The target is a transposase domain-containing protein from the tick Amblyomma americanum, possibly a single domain of it: MNTLEQHSRALNLEIHGVQSCPGENLLSKVNEVAEKIKLPAVTQQEVNDLHRLPAKGSKIPIILVRFANKGTRDEWLRNRNELRADEKCCIYLNENLTKRNRQLLQRAKTWADDHGFRFAWYRHGRIYVRKESGETAYLIKDECDLDKIVT

The starting design is a 74-residue minibinder: NHHESENGLSFEEQVRLIANVIRAAIEQFRSEGGSSPESIRKVIRENFDFMSDYLGVMPSERDEAWEKVLRRLQ

Predicted complex (target, then binder):
């Protein structure tokens, strides 16, 4: 069930753009990112799981972090734009969406582009589209919800 | 003009980030012994496609993003 699966990932964070190397120490790499986003280093006790996700081809494999505390995970997401202060930085942070939710979000973004909607985004387990700033956001639970929007 | 998403990145910030990631991916590929121009072009295309999907670069903006990324990689 996708909703239950997505909820189980609420403590997870994806760290992208950190080059891999043989024998790497992932906690050390996570803490280099912590410094860049102006947060305290995390200890081993604050991380319940830490590993690379498999990557196809030449892509840099994602570091998946499962925090012990949702507040900490949320603080990392809130501070992620600190990474943009360095114009040369290749690191970015994202929520760990299920495959279904990633696909639905991509479909919603394509739909929005096709229909002149300026916004399509994910927040707190829900996907939304909105035509213009200040207008009504539409909740998208599946592709059928997109078909129901009168454009 | 979808740069007001949850990520908060403007189009130009997305282009810059993609170029930086591609540069890092090329460096990693070369450190593993990769060198042919054809292989490097494949690294660029694969990472561009992946990053565009992840950052939410709209399909209508992808040709412009691609051109700008390539210019930054020179």
């Amino acid at each position: 069930m996708n909703t239950l699966e997505q909820h189980s990932r609420a403590l997870n964070l994806e760290i992208h753009g950190v080059q891999s190397c043989p024998g790497e120490n992932l906690l050390s790499k996570v803490n280099e990112v912590a410094e860049k986003i102006k947060l305290p280093a995390v200890t081993q006790q604050e991380v319940n799981d830490l590993h690379r996700l498999p990557a196809k081809g030449s892509k840099i494999p994602i570091i998946l972090v499962r925090f012990a505390n949702k507040g900490t995970r949320d603080e990392w997401l809130r501070n992620r734009n600190e990474l943009r202060a360095d114009e040369k930085c290749c690191i970015y942070l994202n929520e760990n969406l299920t495959k279904r939710n990633r696909q639905l979000l991509q479909r919603a973004k394509t739909w929005a582009d096709d229909h002149g909607f300026r916004f399509a985004w994910y927040r707190h387990g829900r996907i939304y589209v909105r035509k213009e700033s200040g207008e009504t956001a539409y909740l998208i639970k599946d592709e059928c919800d997109l078909d129901k929007i009168v454009t | 003009n979808h740069h007001e998403s949850e990520n908060g990145l403007s189009f130009e910030e997305q282009v810059r980030l993609i170029a930086n990631v591609i540069r890092a991916a090329i460096e990693q590929f070369r450190s593993e012994g990769g060198s042919s121009p054809e292989s490097i072009r494949k690294v660029i295309r694969e990472n561009f496609d992946f990053m565009s999907d992840y950052l939410g670069v709209m399909p209508s903006e992808r040709d412009e993003a691609w051109e700008k990324v390539l210019r930054r990689l020179q």

The site spans several target loops, strands and helices. The binder's first helix lies against target Arg84, Glu87 to Cys90 and Tyr92, and reaches Gln19 and Ser20. Its second helix meets target His16, Ser58 and Lys59, its third begins beside target Asp113, and its N-terminal loop extends to target Arg80 and Phe119. All structures, and the effect of every substitution, are computed rather than measured.

Round 1 changes binder leucine 17 to glutamate and glutamate 46 to tryptophan. The leucine rests against target Arg84, Cys90 and Tyr92, and the glutamate hydrogen-bonds to target Ser58. Predicted affinity falls sharply, and no reliable pose emerges. Burying a charge at position 17 could be costly, as could the bulk at 46.

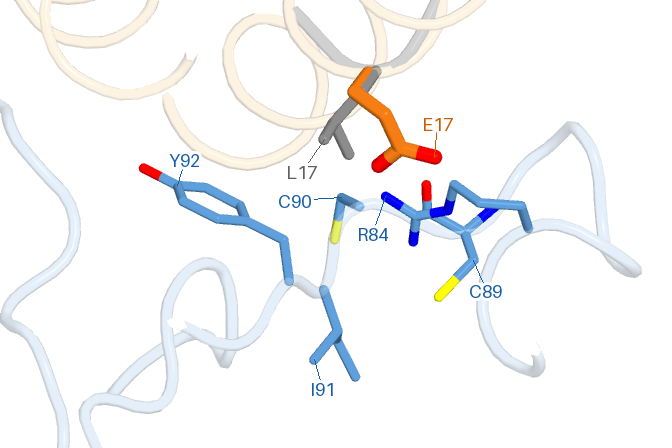
Leucine 17 to glutamate, overlaid on the earlier pose near target Arg84, Cys90 and Tyr92, with the old side chain gray, the new orange and target residues blue. The close-ups each come from a single predicted structure, whose polar contacts are dashed; some don't hold up in repeat predictions, and the text doesn't count them.

Round 2 changes glutamate 6 to valine and glutamate 46 to histidine. The first grazes target Trp121, and the second bonds to Ser58. The pair is predicted to be harmless but no improvement, so the starting design remains the running best. Binder Val6 meets target Lys109, while the histidine keeps the Ser58 bond, suggesting that this contact needs no negative charge.

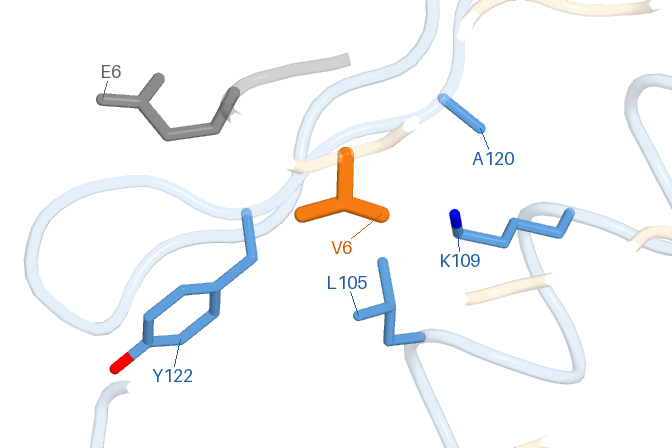
Glutamate 6 to valine near target Lys109 and Tyr122, with the old binder overlaid on the new pose.

In round 3, the substitution is phenylalanine 50 to leucine, replacing a second-helix ring that touches target His16 and Lys59. Predicted affinity rises, and this becomes the running best. The leucine retains only Lys59, while the binder's N-terminal loop gains contacts, including a salt bridge from its Glu4 to target Arg118. The benefit may therefore be indirect.

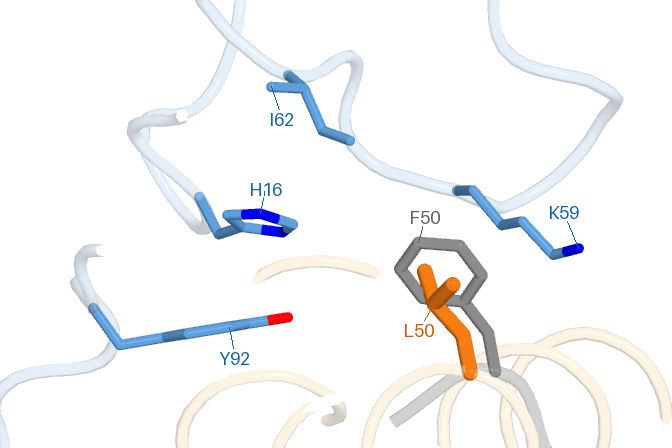
Phenylalanine 50 to leucine, beside target His16 and Lys59.

Round 4 takes asparagine 20 to serine. This first-helix asparagine hydrogen-bonds to the backbone of target Glu87 and Cys89 and lies along Lys88 to Cys90. The substitution is predicted to destabilize the complex greatly and is dropped. Serine touches only Cys90, probably being too short to cover this target loop.

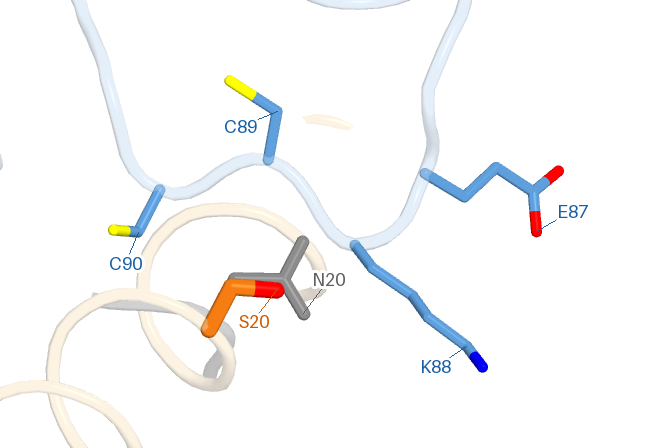
Asparagine 20 to serine, against target Glu87 to Cys90.

Round 5 changes leucine 17 to histidine and leucine 50 to tyrosine. The former touches target Arg84, Cys90 and Tyr92, the latter Lys59. Together they are predicted to be helpful, and both are carried forward. Binder His17 bonds to the backbone of target Cys90 and touches Ile91, while binder Tyr50 bonds to target His16 and keeps Lys59. Each ring combines packing with a hydrogen bond, so either could contribute.

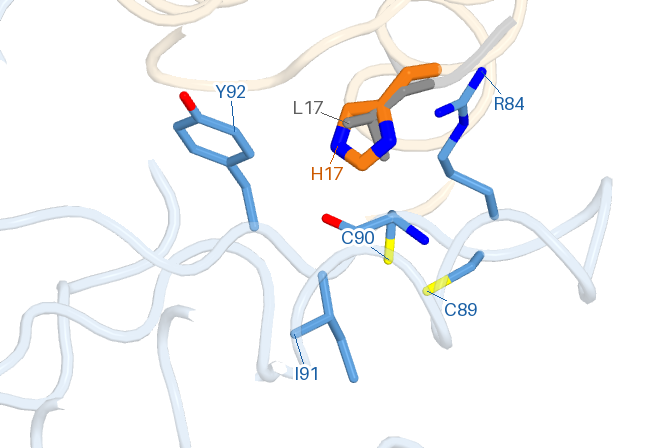
Leucine 17 to histidine, near target Cys90, Ile91 and Tyr92.

Round 6 tries serine 52 to valine, at a second-helix position with no persistent target contact. Predicted affinity falls, and serine stays. Binder Met51 loses target Tyr92 and binder Glu6 loses target Tyr122, but the valine makes no lasting contact that would explain the result.

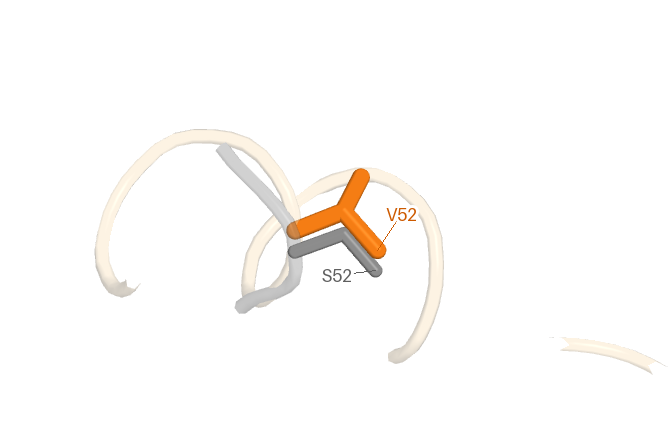
Serine 52 to valine, with no target residue near enough to draw.

Round 7 changes glutamate 6 to phenylalanine. The glutamate now bonds through its backbone to target Arg80, touches Tyr122 and sits near the like-charged Glu95. Predicted affinity holds level, and the running best stands. The ring settles on target Trp121 instead, so relief of repulsion may offset the lost contacts.

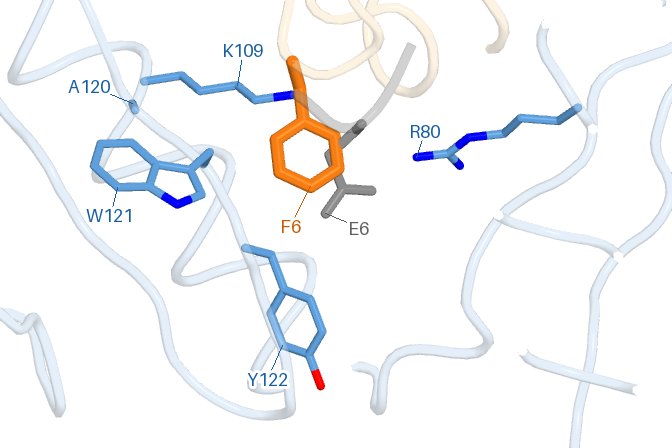
Glutamate 6 to phenylalanine near target Arg80, Trp121 and Tyr122, with the old binder overlaid on the new pose.

Round 8 pairs asparagine 7 to lysine with proline 59 to isoleucine. The old residues touch target Tyr92 and Asp113, respectively. The combination is predicted to be very harmful, and the binder cannot be placed with confidence. Lysine might be repelled by target Arg80, or removing proline might unsettle the start of the third helix. Neither is kept.

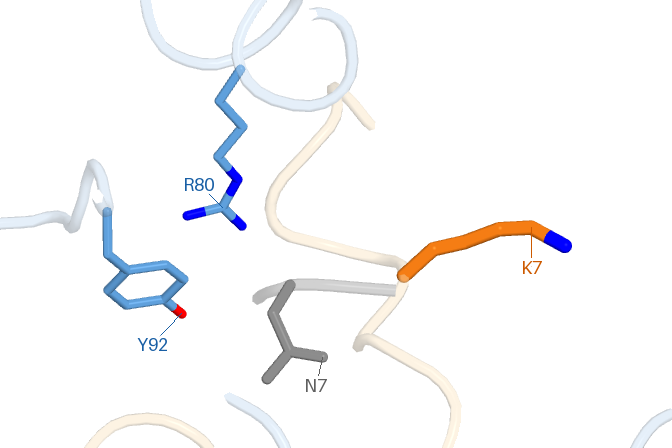
Asparagine 7 to lysine, overlaid on the earlier pose near target Arg80 and Tyr92.

Round 9 changes serine 5 to aspartate and alanine 24 to glycine, where the old residues lie against target Trp121 and Gln19. Predicted affinity falls steeply, and both are discarded. The aspartate only brushes target Lys109 and Trp121, and the glycine has a backbone bond to Gln19 in place of packing. Lost packing at either position, or a more flexible first helix, may be responsible.

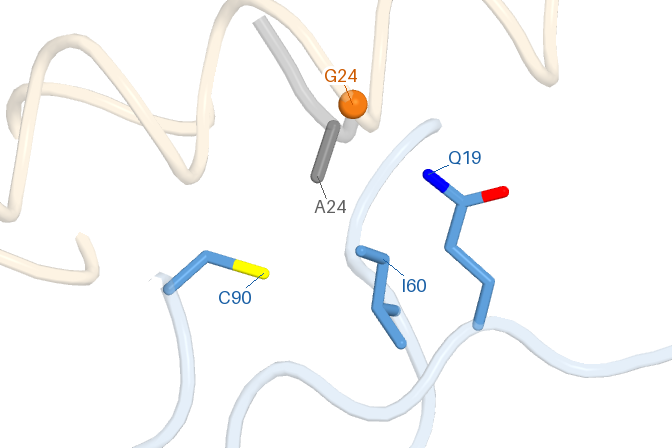
Alanine 24 to glycine, near target Gln19, Ile60 and Cys90.

Round 10 combines glutamate 6 to phenylalanine with aspartate 53 to alanine. The glutamate contacts target Arg80 and Tyr122, and the aspartate skims Gln106 and Lys109. The pair is predicted to destabilize the complex and is set aside. The ring rests on Tyr122, and binder Tyr50 loses its packing against target His16. Since the phenylalanine alone is neutral, suspicion falls on removing an acid near target Lys109.

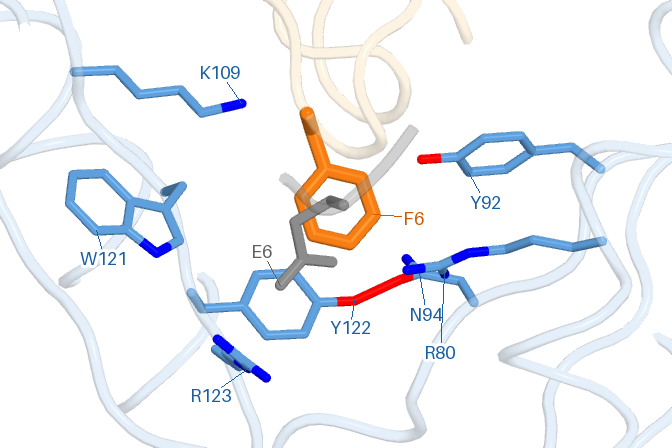
Glutamate 6 to phenylalanine, among target Arg80, Trp121 and Tyr122.

Round 11 alters the second helix: valine 43 to serine, methionine 51 to alanine and serine 52 to valine. Position 43 touches target Ser58, 51 touches Tyr92, and 52 has no steady partner. Predicted affinity rises, and all three enter the running best. Binder Ser43 now hydrogen-bonds to target Ser58, a plausible polar match, while the other two make no lasting contact. Valine 52 is unfavorable alone, so its companions presumably outweigh or alter its effect.

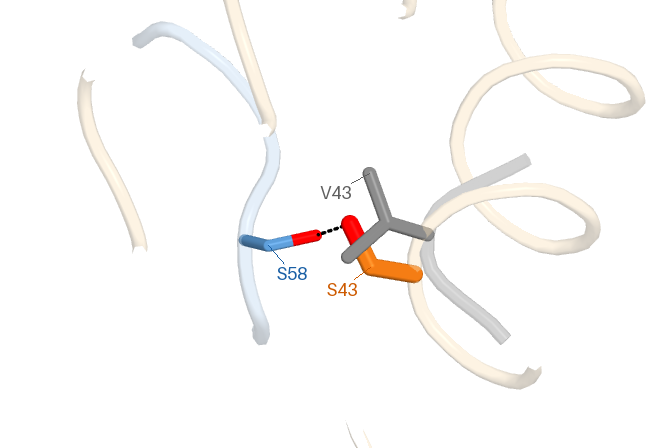
Valine 43 to serine, beside target Ser58.

Round 12 changes alanine 25 to asparagine, tyrosine 54 to glutamine and glycine 56 to tryptophan. The alanine touches target Ile60, the tyrosine His16, Tyr92 and Asn94, and the glycine's backbone bonds to Lys109. The set is predicted to be strongly harmful and is dropped. The asparagine spreads over target Ser58 to Ile60 and the tryptophan over Leu105, Lys109, Ala120 and Trp121, but the glutamine lacks the Tyr92 contact. Binder Glu27 and Tyr50 also lose their bonds to target Gln19 and His16, so the added bulk may displace better interactions.

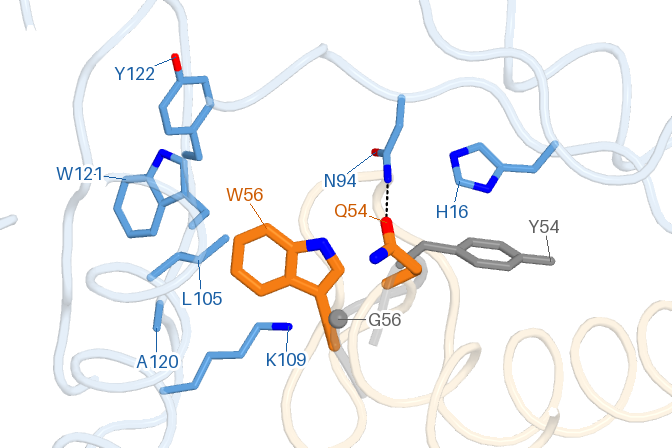
Tyrosine 54 to glutamine and glycine 56 to tryptophan, near target His16, Asn94, Lys109 and Trp121.

Round 13 brings phenylalanine 29 to lysine, tyrosine 54 to aspartate and serine 60 to glycine. The phenylalanine touches target Ser58, the tyrosine His16, Tyr92 and Asn94, and the serine bonds to Asp113. Predicted affinity is essentially unchanged, and none is adopted. Binder Asp54 keeps target Tyr92 and Asn94 and forms a salt bridge with Arg102, perhaps compensating for thinner contacts at the other two positions.

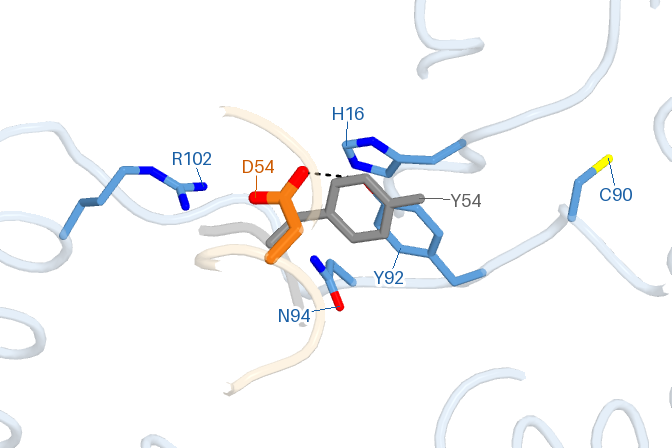
Tyrosine 54 to aspartate, near target Tyr92, Asn94 and Arg102.

Round 14 changes glutamate 6 to leucine, arginine 16 to asparagine and arginine 62 to phenylalanine. These touch target Trp121, Glu87 and, faintly, Gln106. Predicted affinity falls far below that of the running best, with no dependable pose. Position 6 tolerates other hydrophobic residues, so the lost arginines are likelier causes, particularly the one beside acidic Glu87.

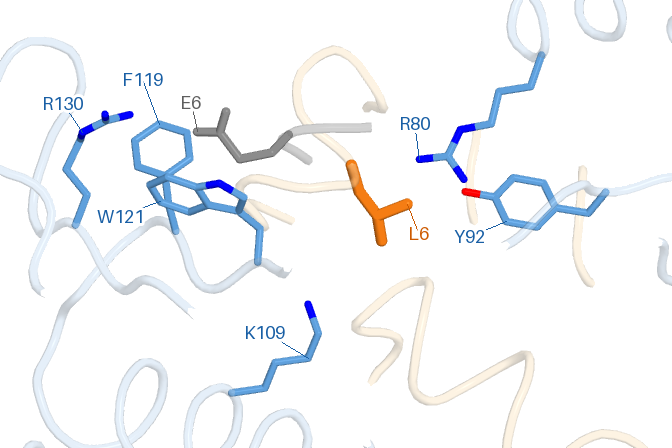
Glutamate 6 to leucine, overlaid on the earlier pose near target Arg80, Lys109 and Trp121.

Round 15 takes histidine 17 to leucine and alanine 51 to glycine. The histidine lies against target Cys90, Ile91 and Tyr92, while the alanine has no regular partner. The pair is predicted to stabilize the complex and becomes the running best. Leucine again spans target Arg84, Cys90 and Tyr92, and binder Asn7 gains bonds to target Asn81 and Asn94. Nonpolar packing may suit this patch, though the glycine, still without a contact, could act indirectly.

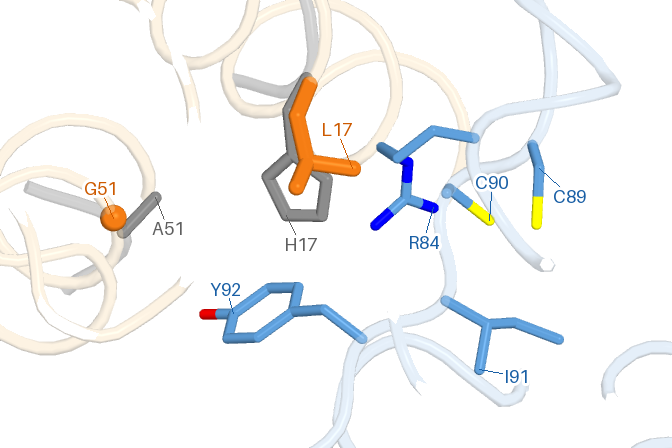
Histidine 17 to leucine and alanine 51 to glycine, with target Arg84, Cys90 and Tyr92.

Round 16 changes asparagine 1 to arginine and asparagine 20 to valine. The first has no stable contact, and the second bonds to the backbone of target Glu87 and Cys89. The pair is predicted to be harmless, though it is not retained. Valine loses both bonds but touches target Lys88 and Cys90. Serine misses Lys88 in round 4, so packing may matter more here than hydrogen bonding.

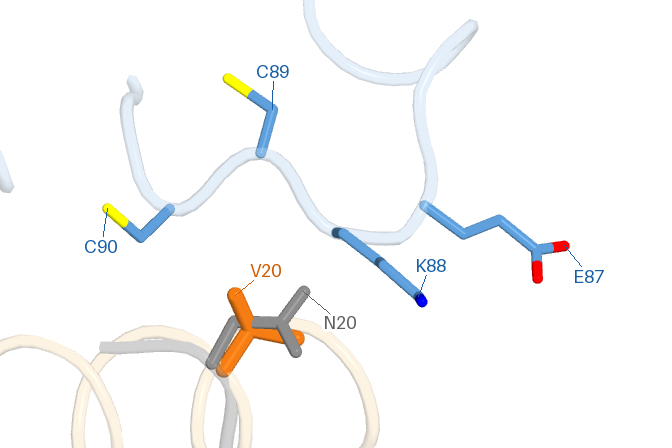
Asparagine 20 to valine, against target Glu87 to Cys90.

Round 17 tries glutamate 46 to threonine, where the glutamate now only skirts target Gly57 to Lys59. Predicted affinity hardly moves, and the running best stands. Threonine rests against Lys59, again suggesting that the acid is dispensable.

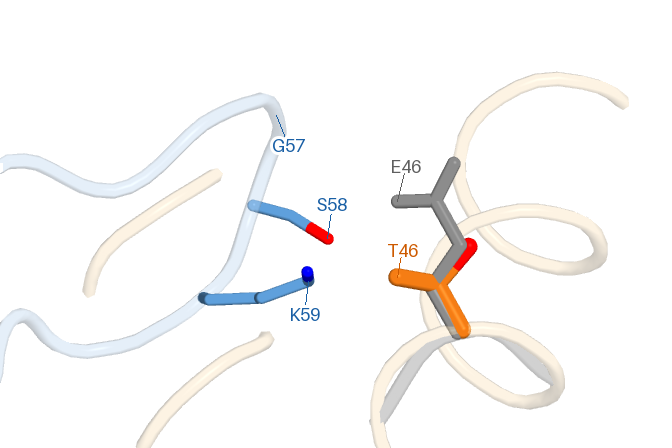
Glutamate 46 to threonine, beside target Gly57, Ser58 and Lys59.

Round 18 changes glutamate 4 to proline and tyrosine 50 to glutamate. The former touches target Phe119, while the latter bonds to His16 and touches Lys59. The predicted effect is neutral, and neither is kept. Proline grazes target Trp121, and binder Glu50 forms a salt bridge with target Lys59 that may replace the lost His16 bond.

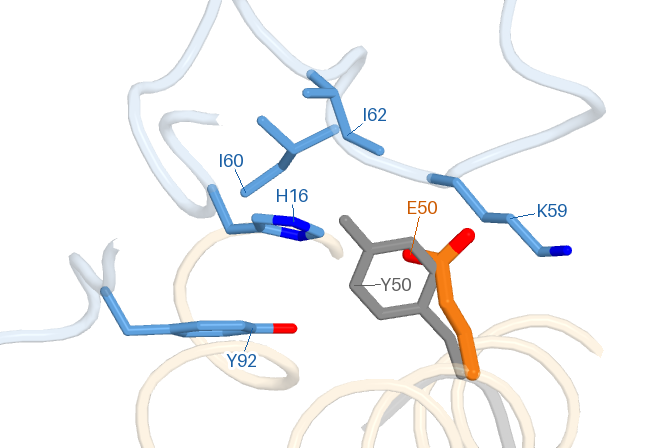
Tyrosine 50 to glutamate, near target His16 and Lys59.

Round 19 takes asparagine 1 to lysine, at a terminus with no settled target contact. The substitution is predicted neither to stabilize nor to destabilize the complex, and is left out. Lysine likewise finds no partner, which probably accounts for the result.

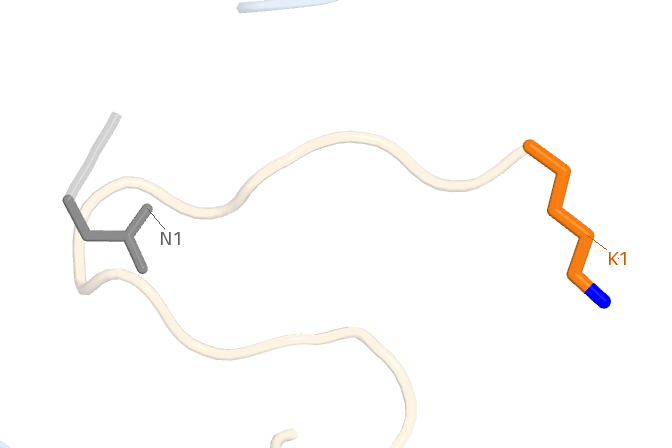
Asparagine 1 to lysine, with the old binder overlaid on the new pose and no target residue near enough to draw.

The best design overall comes from round 15: NHHESENGLSFEEQVRLIANVIRAAIEQFRSEGGSSPESIRKSIRENFDYGVDYLGVMPSERDEAWEKVLRRLQ

It differs from the start by valine 43 to serine, phenylalanine 50 to tyrosine, methionine 51 to glycine and serine 52 to valine, all in the second helix. Its predicted affinity is far higher, and its interface is modelled with confidence.

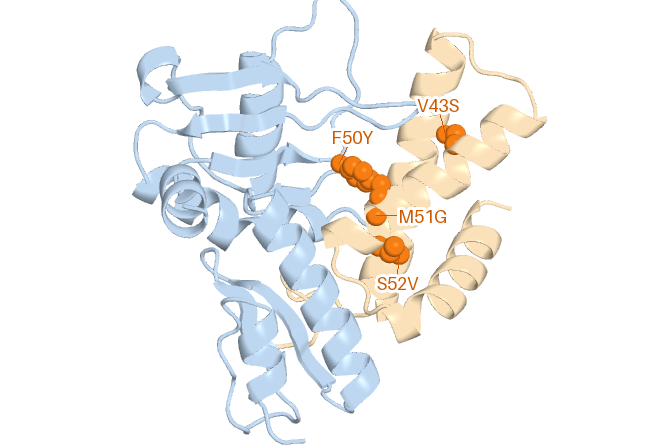
The final complex, with the target pale blue, the binder pale orange and side chains that differ from the start as orange spheres.

The predictions favor a binder whose first helix covers the target surface around Cys90 and Tyr92, with leucine or possibly histidine at 17 and a side chain at 20, asparagine or valine, that reaches target Lys88. On the second helix, they favor a combination that includes serine at 43, facing target Ser58, and a small residue at 51. Position 50 can engage target Lys59 with tyrosine, leucine or glutamate, and 54 can hold target Tyr92 with tyrosine or aspartate. Binder positions 1, 6 and 46 allow some variety.

The predictions disfavor serine at 20, and valine at 52 on its own. Less certainly, because the substitutions come in groups, they argue against an acid at 17, glycine at 24 and added bulk at 25 and 56, and for preserving binder Asn7, Arg16, Asp53 and Pro59.